# Single mutations in a minibinder against a YjbQ family protein

The binder covers a surface of a YjbQ family protein from Pseudomonadota where strands, loops and short helices meet. Prolines and other nonpolar side chains lie between an arginine-bearing helix and an acidic stretch, with a tryptophan-bearing loop alongside. The 80-residue minibinder meets this surface mainly through its second and third helices.

Target sequence: MPHPSLSIEIPTPQHQALVPVTRQIQRAVEQLGLVDGVVHLIVQHTTCGLMINENADPDVCLDILRRLETLIPWHDSEDRHAEGNTAAHLRSILTGCTLTIPVEHTRLQLGTWQGIFLAEFDGPRTRRILATSISRAEEK

Starting binder sequence: MKELADFLRNLKGLPGEKVYYIRFMYADKFEYYDDDEEYIFFLDKLFDQIDYAIEKYKDDEKLRKELEKLKEEIKEFLKK

Backbone model:
């Protein structure tokens, strides 16, 4: 029986990281039996996000994390949240928690320089991505 | 290509954050792409990125040594 959803667990290595996950998503597309359509992804957390970004120059990832810290410092004396991690929540909101990616011939339709990243903002943790296949309904 | 991806993910003794991203970004690519032309292309890009980083960070002795070690480990792997 086809299963339209699959849960993927991603360990994250440190407090803040952009974790490459393209291979795990491609495996999920294969396991879901998705040939043509889209895969929908959601992180089931409020302190991490999903993004597509350059997957060639590591300095892009480091620059993004540095700039997010500048824009949304981890500490703000007026934050009210008892856990002190409002910055992680806000970075997650700005990054977004979902992606929708076209699939053709069971392959993610990414450009040459695109990778899928889980953006960890309050790690290290094991994070959960739910992948849902949405097949093109095609006849016959 | 999957063997190189596994090699990159399993390297030890290279704790630097920049070396982490090089290893895991390119491991991700080598496992994702299945075509020999893409493999050669991204292998060239991997060495370009390492060489670029070695020159850019030549004054950070710790990072430079890690990048040089990474490059040598990959070269040794590819000889097999």
């Amino acid at each position: 029986m086809p299963h339209p959803s699959l849960s993927i667990e991603i360990p994250t290595p440190q407090h803040q990281a952009l974790v490459p996950v393209t291979r795990q998503i491609q495996r999920a597309v294969e396991q879901l039996g998705l040939v043509d359509g889209v895969v929908h992804l959601i992180v089931q957390h409020t302190t991490c996000g999903l993004m597509i970004n350059e997957n060639a120059d590591p300095d892009v990832c480091l620059d993004i994390l540095r700039r997010l810290e500048t824009l949304i410092p981890w500490h703000d004396s007026e934050d009210r949240h008892a856990e002190g991690n409002t910055a992680a929540h806000l970075r997650s909101i700005l990054t977004g928690c979902t992606l929708t990616i076209p699939v053709e011939h069971t392959r993610l339709q990414l450009g040459t320089w695109q990778g899928i990243f889980l953006a960890e903002f309050d790690g290290p943790r094991t994070r959960r991505i739910l992948a849902t296949s949405i097949s093109r309904a095609e006849e016959k | 290509m999957k063997e190189l991806a596994d090699f990159l993910r399993n390297l030890k003794g290279l704790p630097g954050e920049k070396v982490y991203y090089i290893r895991f970004m390119y491991a991700d690519k080598f496992e994702y792409y299945d075509d020999d032309e893409e493999y050669i292309f991204f292998l060239d890009k991997l060495f370009d990125q390492i060489d670029y980083a070695i020159e850019k960070y030549k004054d950070d002795e710790k990072l430079r040594k890690e990048l040089e070690k990474l490059k040598e480990e990959i070269k040794e792997f590819l000889k097999k």

All structures and binding changes described here are computed, not measured in the laboratory. Each round makes one mutation in the best design so far and is compared with that design.

## Round 1: K18Y

Binder Lys18, in helix 2, lies against target Pro58 and Leu62 and forms a salt bridge with Asp59. The model estimates that K18Y boosts binding, and the mutation is carried forward.

Tyrosine keeps only the Pro58 contact. Binder Gln49 also reaches that proline, while binder Lys29 loses a hydrogen bond to the target Thr112 backbone. Aromatic rings pack well on proline, which may outweigh the lost salt bridge.

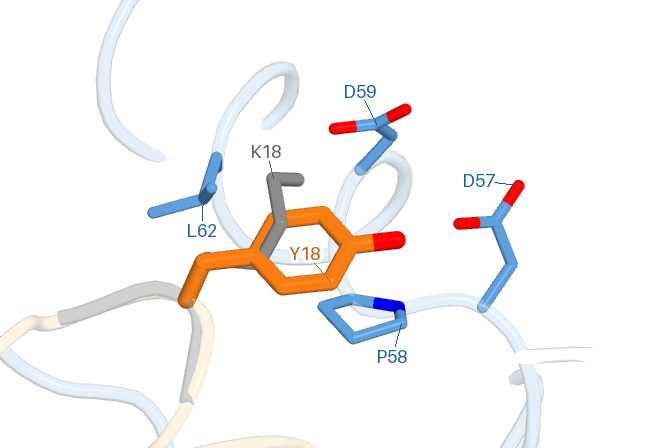
K18Y near target Pro58, Asp59 and Leu62, with the old side chain gray, the new one orange and target residues blue. The close-ups each come from a single predicted structure, whose polar contacts are dashed; the text counts only contacts that most of the models share.

## Round 2: D28G

Binder Asp28, in helix 2, touches target Pro20 and Thr22, hydrogen bonding to Thr22 and to the backbone of Thr22 and Arg23. The predicted effect of D28G on binding is detrimental.

Glycine makes no lasting contact, and binder Tyr20 and Tyr32 lose their packing on target Pro13 and Thr22, respectively. The carboxylate probably caps the start of the target helix, which glycine cannot do.

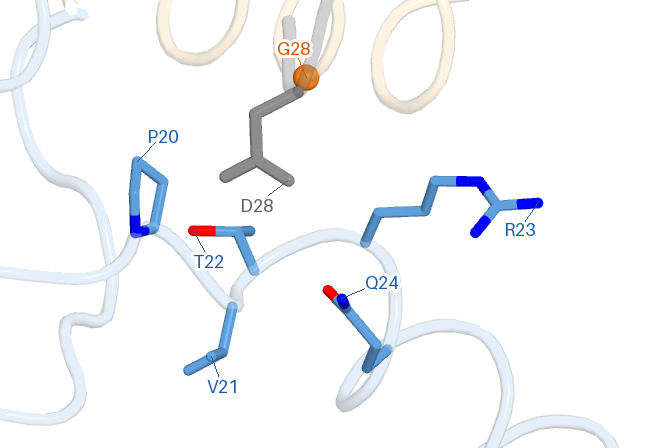
D28G near target Pro20, Thr22 and Arg23.

## Round 3: Y26V

Binder Tyr26, in helix 2, rests on target Ala56 and hydrogen bonds to its backbone. The binder carrying Y26V is predicted to fall far short of the best design so far.

The model cannot place this variant on the target with confidence. Valine lacks tyrosine's reach and hydroxyl, and its branching suits a helix poorly; any of these could contribute.

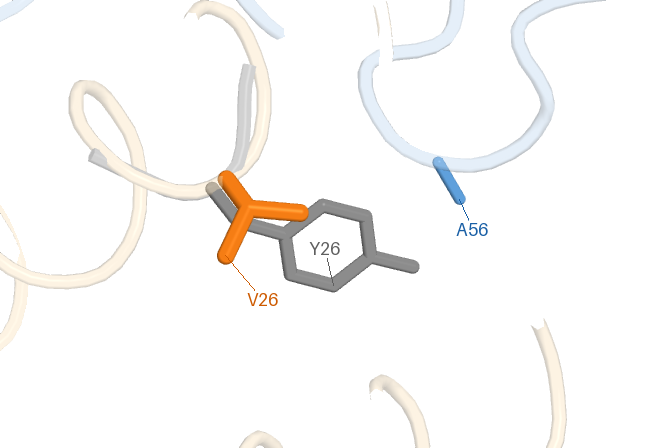
Y26V near target Ala56.

## Round 4: E17M

Binder Glu17, in helix 2, hydrogen bonds to target Gln14 and touches Leu62. The model estimates that E17M strengthens binding, so it is retained alongside K18Y.

Methionine lies against Gln14 without the hydrogen bond or the Leu62 contact. Binder Asp28 also loses its Pro20 contact and some hydrogen bonding. The contacts do not explain the gain, though an uncharged side chain may be easier to shield from water here.

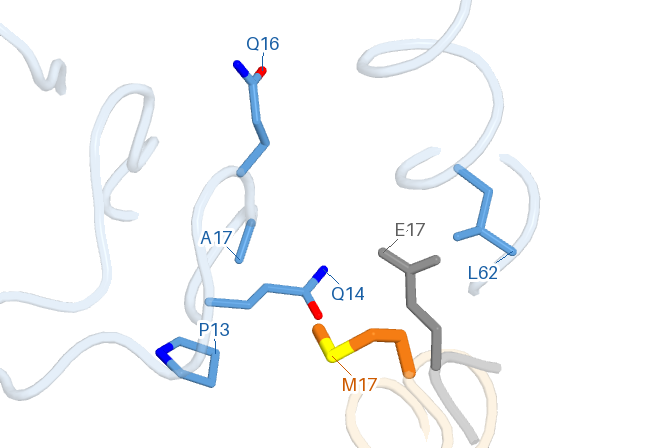
E17M near target Pro13, Gln14 and Leu62.

## Round 5: M25K

Binder Met25, in the middle of helix 2, nestles against target Asn55, Ala56 and Phe117. The computed effect of M25K on binding is strongly detrimental.

No reliable bound arrangement emerges. Lysine resembles methionine in length but would probably bury a charge beside the target's phenylalanine.

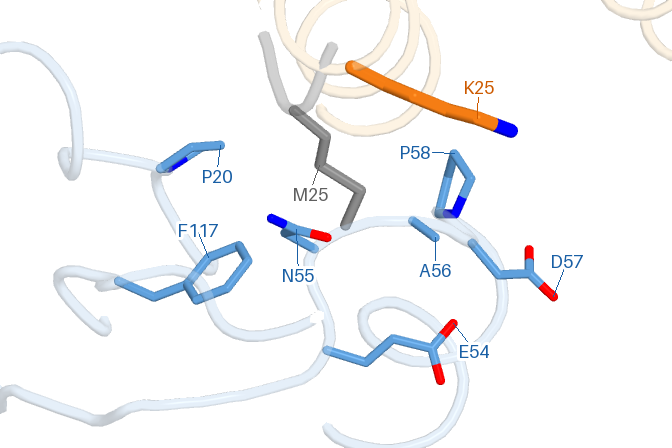
M25K near target Asn55, Ala56 and Phe117.

## Round 6: M25L

M25L places a branched hydrophobic residue where binder Met25 meets target Asn55, Ala56 and Phe117. This variant is predicted to bind far less well than the best design so far.

Leucine keeps those contacts and adds target Pro20, but binder Asp28 and Tyr57 lose packing on target Thr22 and Asp59, respectively. Hydrophobicity alone seems insufficient: branching near the backbone may disturb how the helix sits.

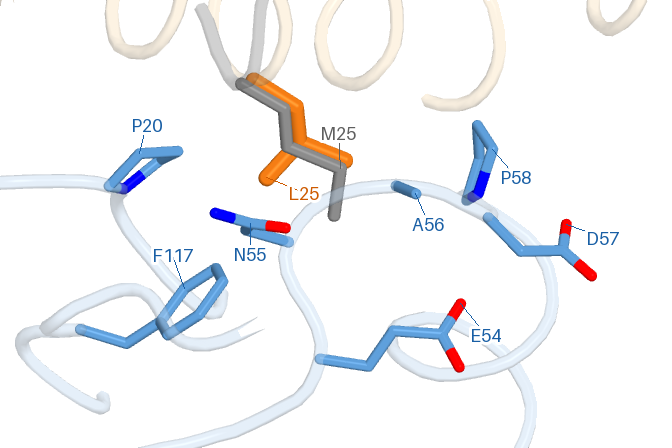
M25L near target Pro20, Asn55, Ala56 and Phe117.

## Round 7: K29E

Binder Lys29, in helix 2, lies along target Asn55 and hydrogen bonds to both its side chain and its backbone. The model estimates that K29E diminishes binding.

Glutamate retains only the side-chain hydrogen bond. Unlike lysine, it cannot donate to a backbone carbonyl, and its shorter chain offers less packing surface, which together plausibly explain the decline.

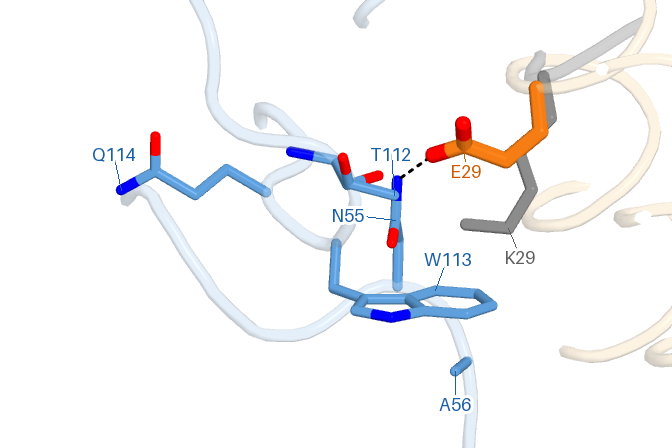
K29E near target Asn55, Ala56 and Thr112.

## Round 8: R9W

Binder Arg9, in helix 1, touches target Arg23, bringing like charges together. The predicted effect of R9W on binding is roughly neutral, and it is not adopted.

Tryptophan covers target Arg23 and Gln24, and binder Asp6 gains salt bridges to target Arg23 and Arg27. However, binder Tyr26 and Tyr32 lose packing on target Ala56 and Gln26, respectively. These changes may cancel.

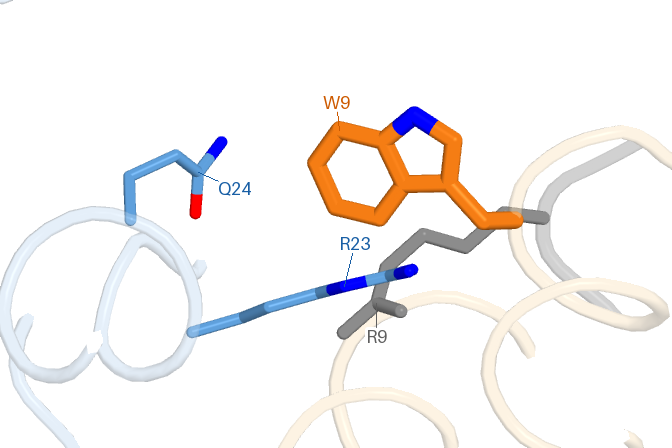
R9W near target Arg23 and Gln24.

## Round 9: D28K

Binder Asp28 now touches target Thr22 and hydrogen bonds to its backbone. The binder carrying D28K is expected to bind much more weakly than the best design so far.

Its position on the target is uncertain. Lysine cannot accept the hydrogen bond and would bring positive charge toward target Arg23, perhaps explaining why it fares worse than glycine.

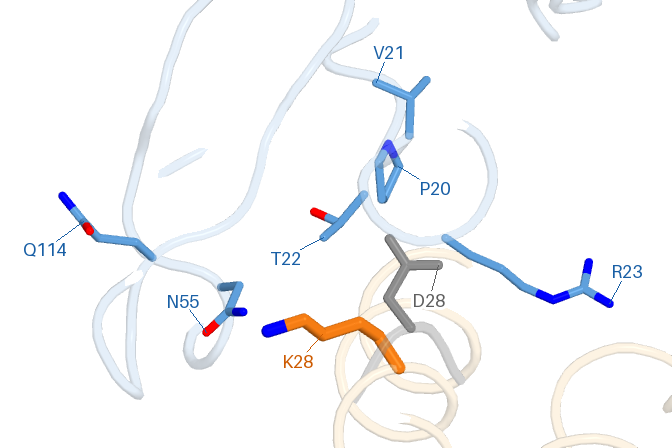
D28K near target Pro20, Thr22 and Arg23.

## Round 10: Y18M

Binder Tyr18 rests on target Pro58. The model estimates that Y18M weakens binding.

Methionine touches both Pro58 and target Leu62, much as the original lysine does. Both flexible chains trail tyrosine, suggesting that a ring against the proline matters more than reaching the leucine.

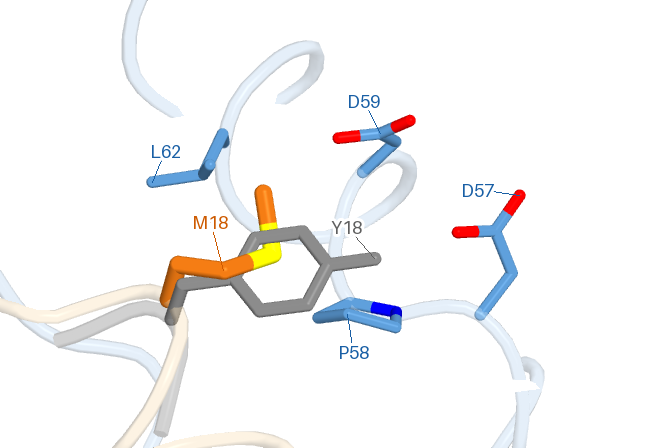
Y18M near target Pro58 and Leu62.

## Round 11: Y33H

Binder Tyr33, in the loop after helix 2, only grazes target Thr112. The computed effect of Y33H on binding is essentially neutral, so tyrosine stays.

Histidine brushes target Arg107 and Thr112, and binder Glu31 gains a salt bridge to target Arg23. This peripheral position probably contributes little with either ring.

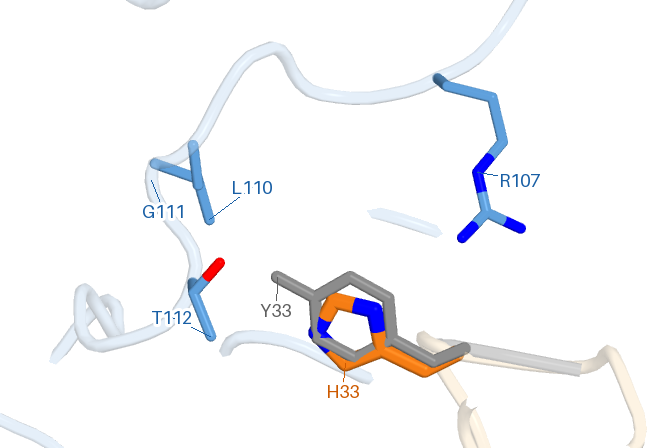
Y33H near target Arg107 and Thr112.

## Round 12: M25F

M25F puts an aromatic ring where binder Met25 contacts target Asn55, Ala56 and Phe117. This variant is predicted to roughly match the best design so far and is not adopted.

Phenylalanine keeps those contacts and adds target Pro20 and Pro58. Binder Tyr20 and Tyr21 shift onto Pro20, while binder Tyr26 loses its packing on target Ala56. The site apparently accommodates a flat, nonpolar ring, with rearrangement offsetting any benefit.

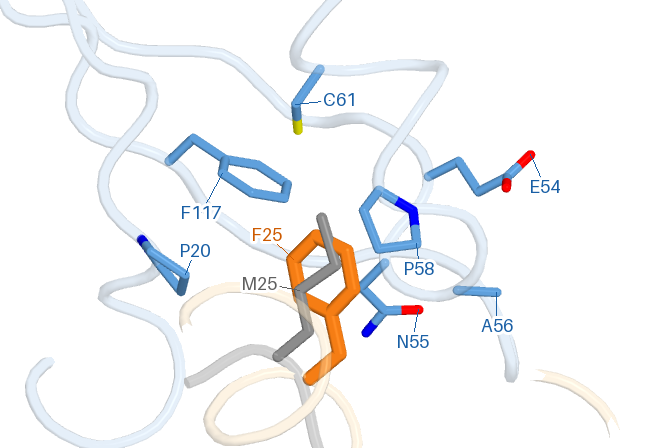
M25F near target Pro20, Asn55, Ala56, Pro58 and Phe117.

## Round 13: F24Y

Binder Phe24, in helix 2, lies on target Pro20. The model estimates that F24Y leaves binding about the same, and phenylalanine is kept.

Tyrosine preserves the proline contact and adds no hydrogen bond to the target. The ring probably does the work in both cases.

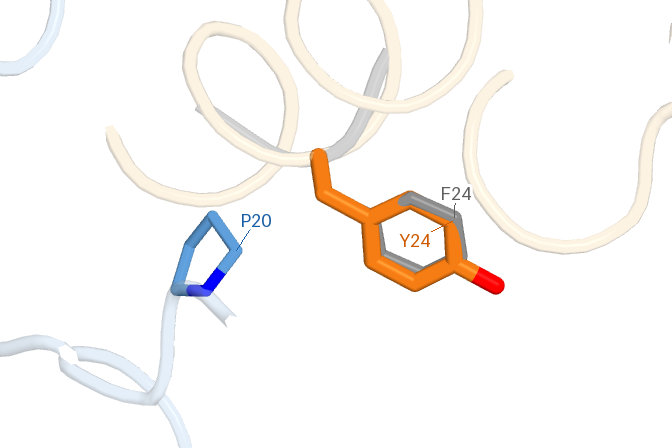
F24Y near target Pro20.

## Round 14: M25Y

M25Y introduces a hydroxyl-bearing ring where binder Met25 meets target Asn55, Ala56 and Phe117. Its predicted effect on binding is detrimental.

Tyrosine touches the same target residues as phenylalanine, but binder Asp28 loses its hydrogen bond to the target Thr22 backbone. The hydroxyl finds no partner on the target and may be costly to bury.

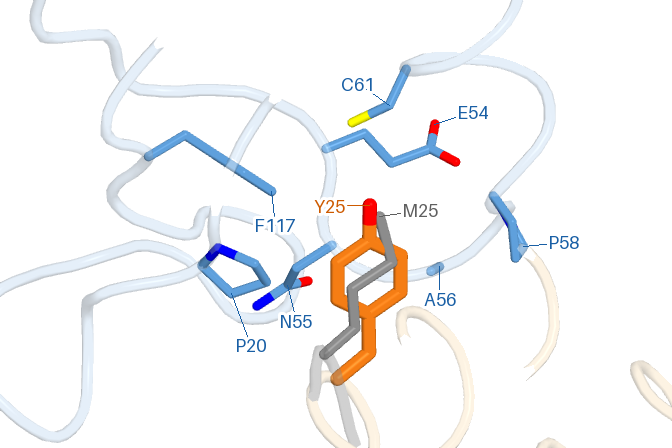
M25Y near target Pro20, Asn55, Ala56, Pro58 and Phe117.

## Round 15: M25T

M25T shortens the binder side chain that contacts target Asn55, Ala56 and Phe117. This variant is predicted to underperform the best design so far by a wide margin.

Threonine touches target Pro20, Asn55 and Phe117 but misses Ala56. Binder Tyr26, Tyr32 and Lys45 also lose packing contacts. A small, branched, polar residue probably leaves this site poorly filled.

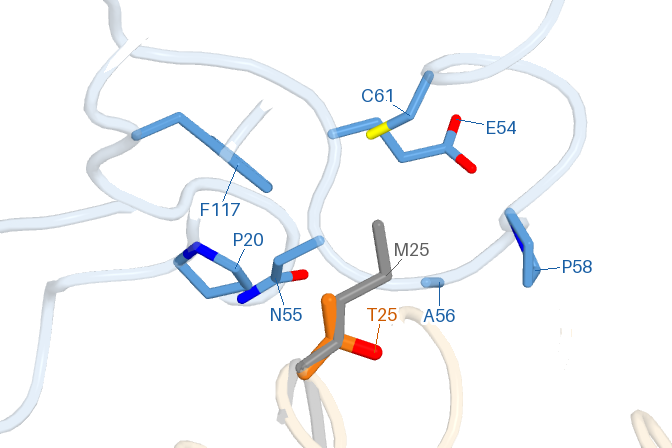
M25T near target Pro20, Asn55, Ala56 and Phe117.

## Round 16: K45V

Binder Lys45, in helix 3, lies against target Trp113. The model estimates that K45V improves binding, and the mutation is kept.

Valine maintains the tryptophan contact, while binder Met25 now also touches target Pro20 and Pro58. A compact nonpolar side chain may suit the indole ring better and let the binder settle closer.

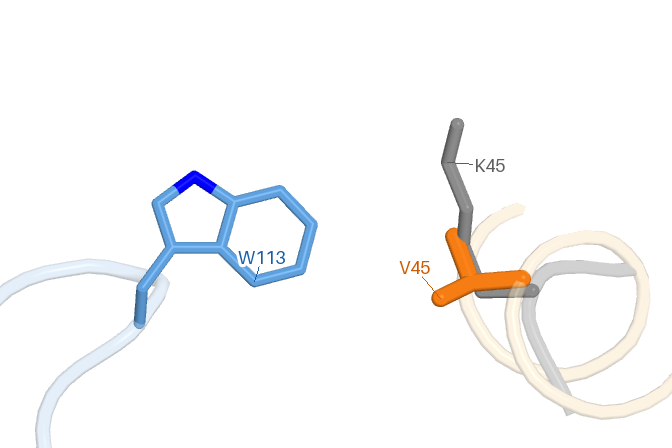
K45V near target Trp113.

## The resulting design

The best design overall combines E17M, K18Y and K45V. It is predicted to bind far better than the starting binder, and its interface is modelled with confidence.

Final binder sequence: MKELADFLRNLKGLPGMYVYYIRFMYADKFEYYDDDEEYIFFLDVLFDQIDYAIEKYKDDEKLRKELEKLKEEIKEFLKK

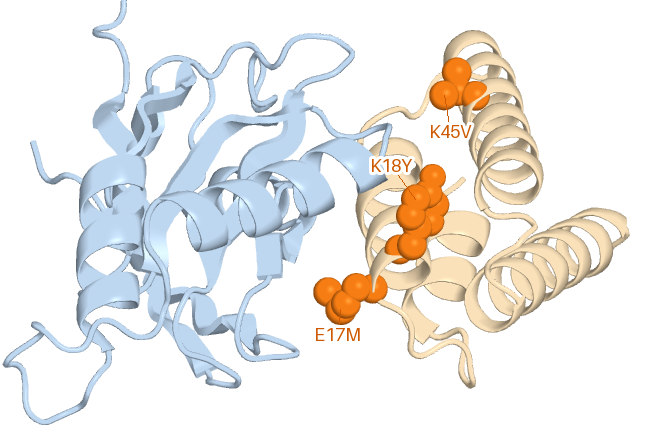
The whole final complex, with the target pale blue, the binder pale orange and side chains that differ from the start as orange spheres.

## What this target wants from a binder

The predictions favor an interface built around binder helix 2. At its center, position 25 needs a sizeable nonpolar side chain against target Asn55, Ala56 and Phe117. Methionine and phenylalanine serve about equally, tyrosine is poorer, and leucine, threonine and lysine are best avoided.

Aromatic rings are favored on the target's prolines: binder Tyr18 on Pro58, and phenylalanine or tyrosine at binder position 24 on Pro20. Binder Tyr21 also spans target Leu18, Pro58, Cys61 and Leu62, although its importance is untested.

The predictions also favor keeping hydrogen bonds to the target backbone, from binder Tyr26 to Ala56, binder Asp28 to Thr22 and binder Lys29 to Asn55. Valine at 26, glycine or lysine at 28, and glutamate at 29 all reduce predicted binding.

At binder positions 17 and 45, nonpolar residues are preferred to the original charged ones, with methionine beside target Gln14 and valine on target Trp113. Binder positions 9 and 33 appear indifferent to the substitutions tried. Throughout, additional contacts alone are a poor guide, and the predictions favor side chains whose shape and polarity fit the site.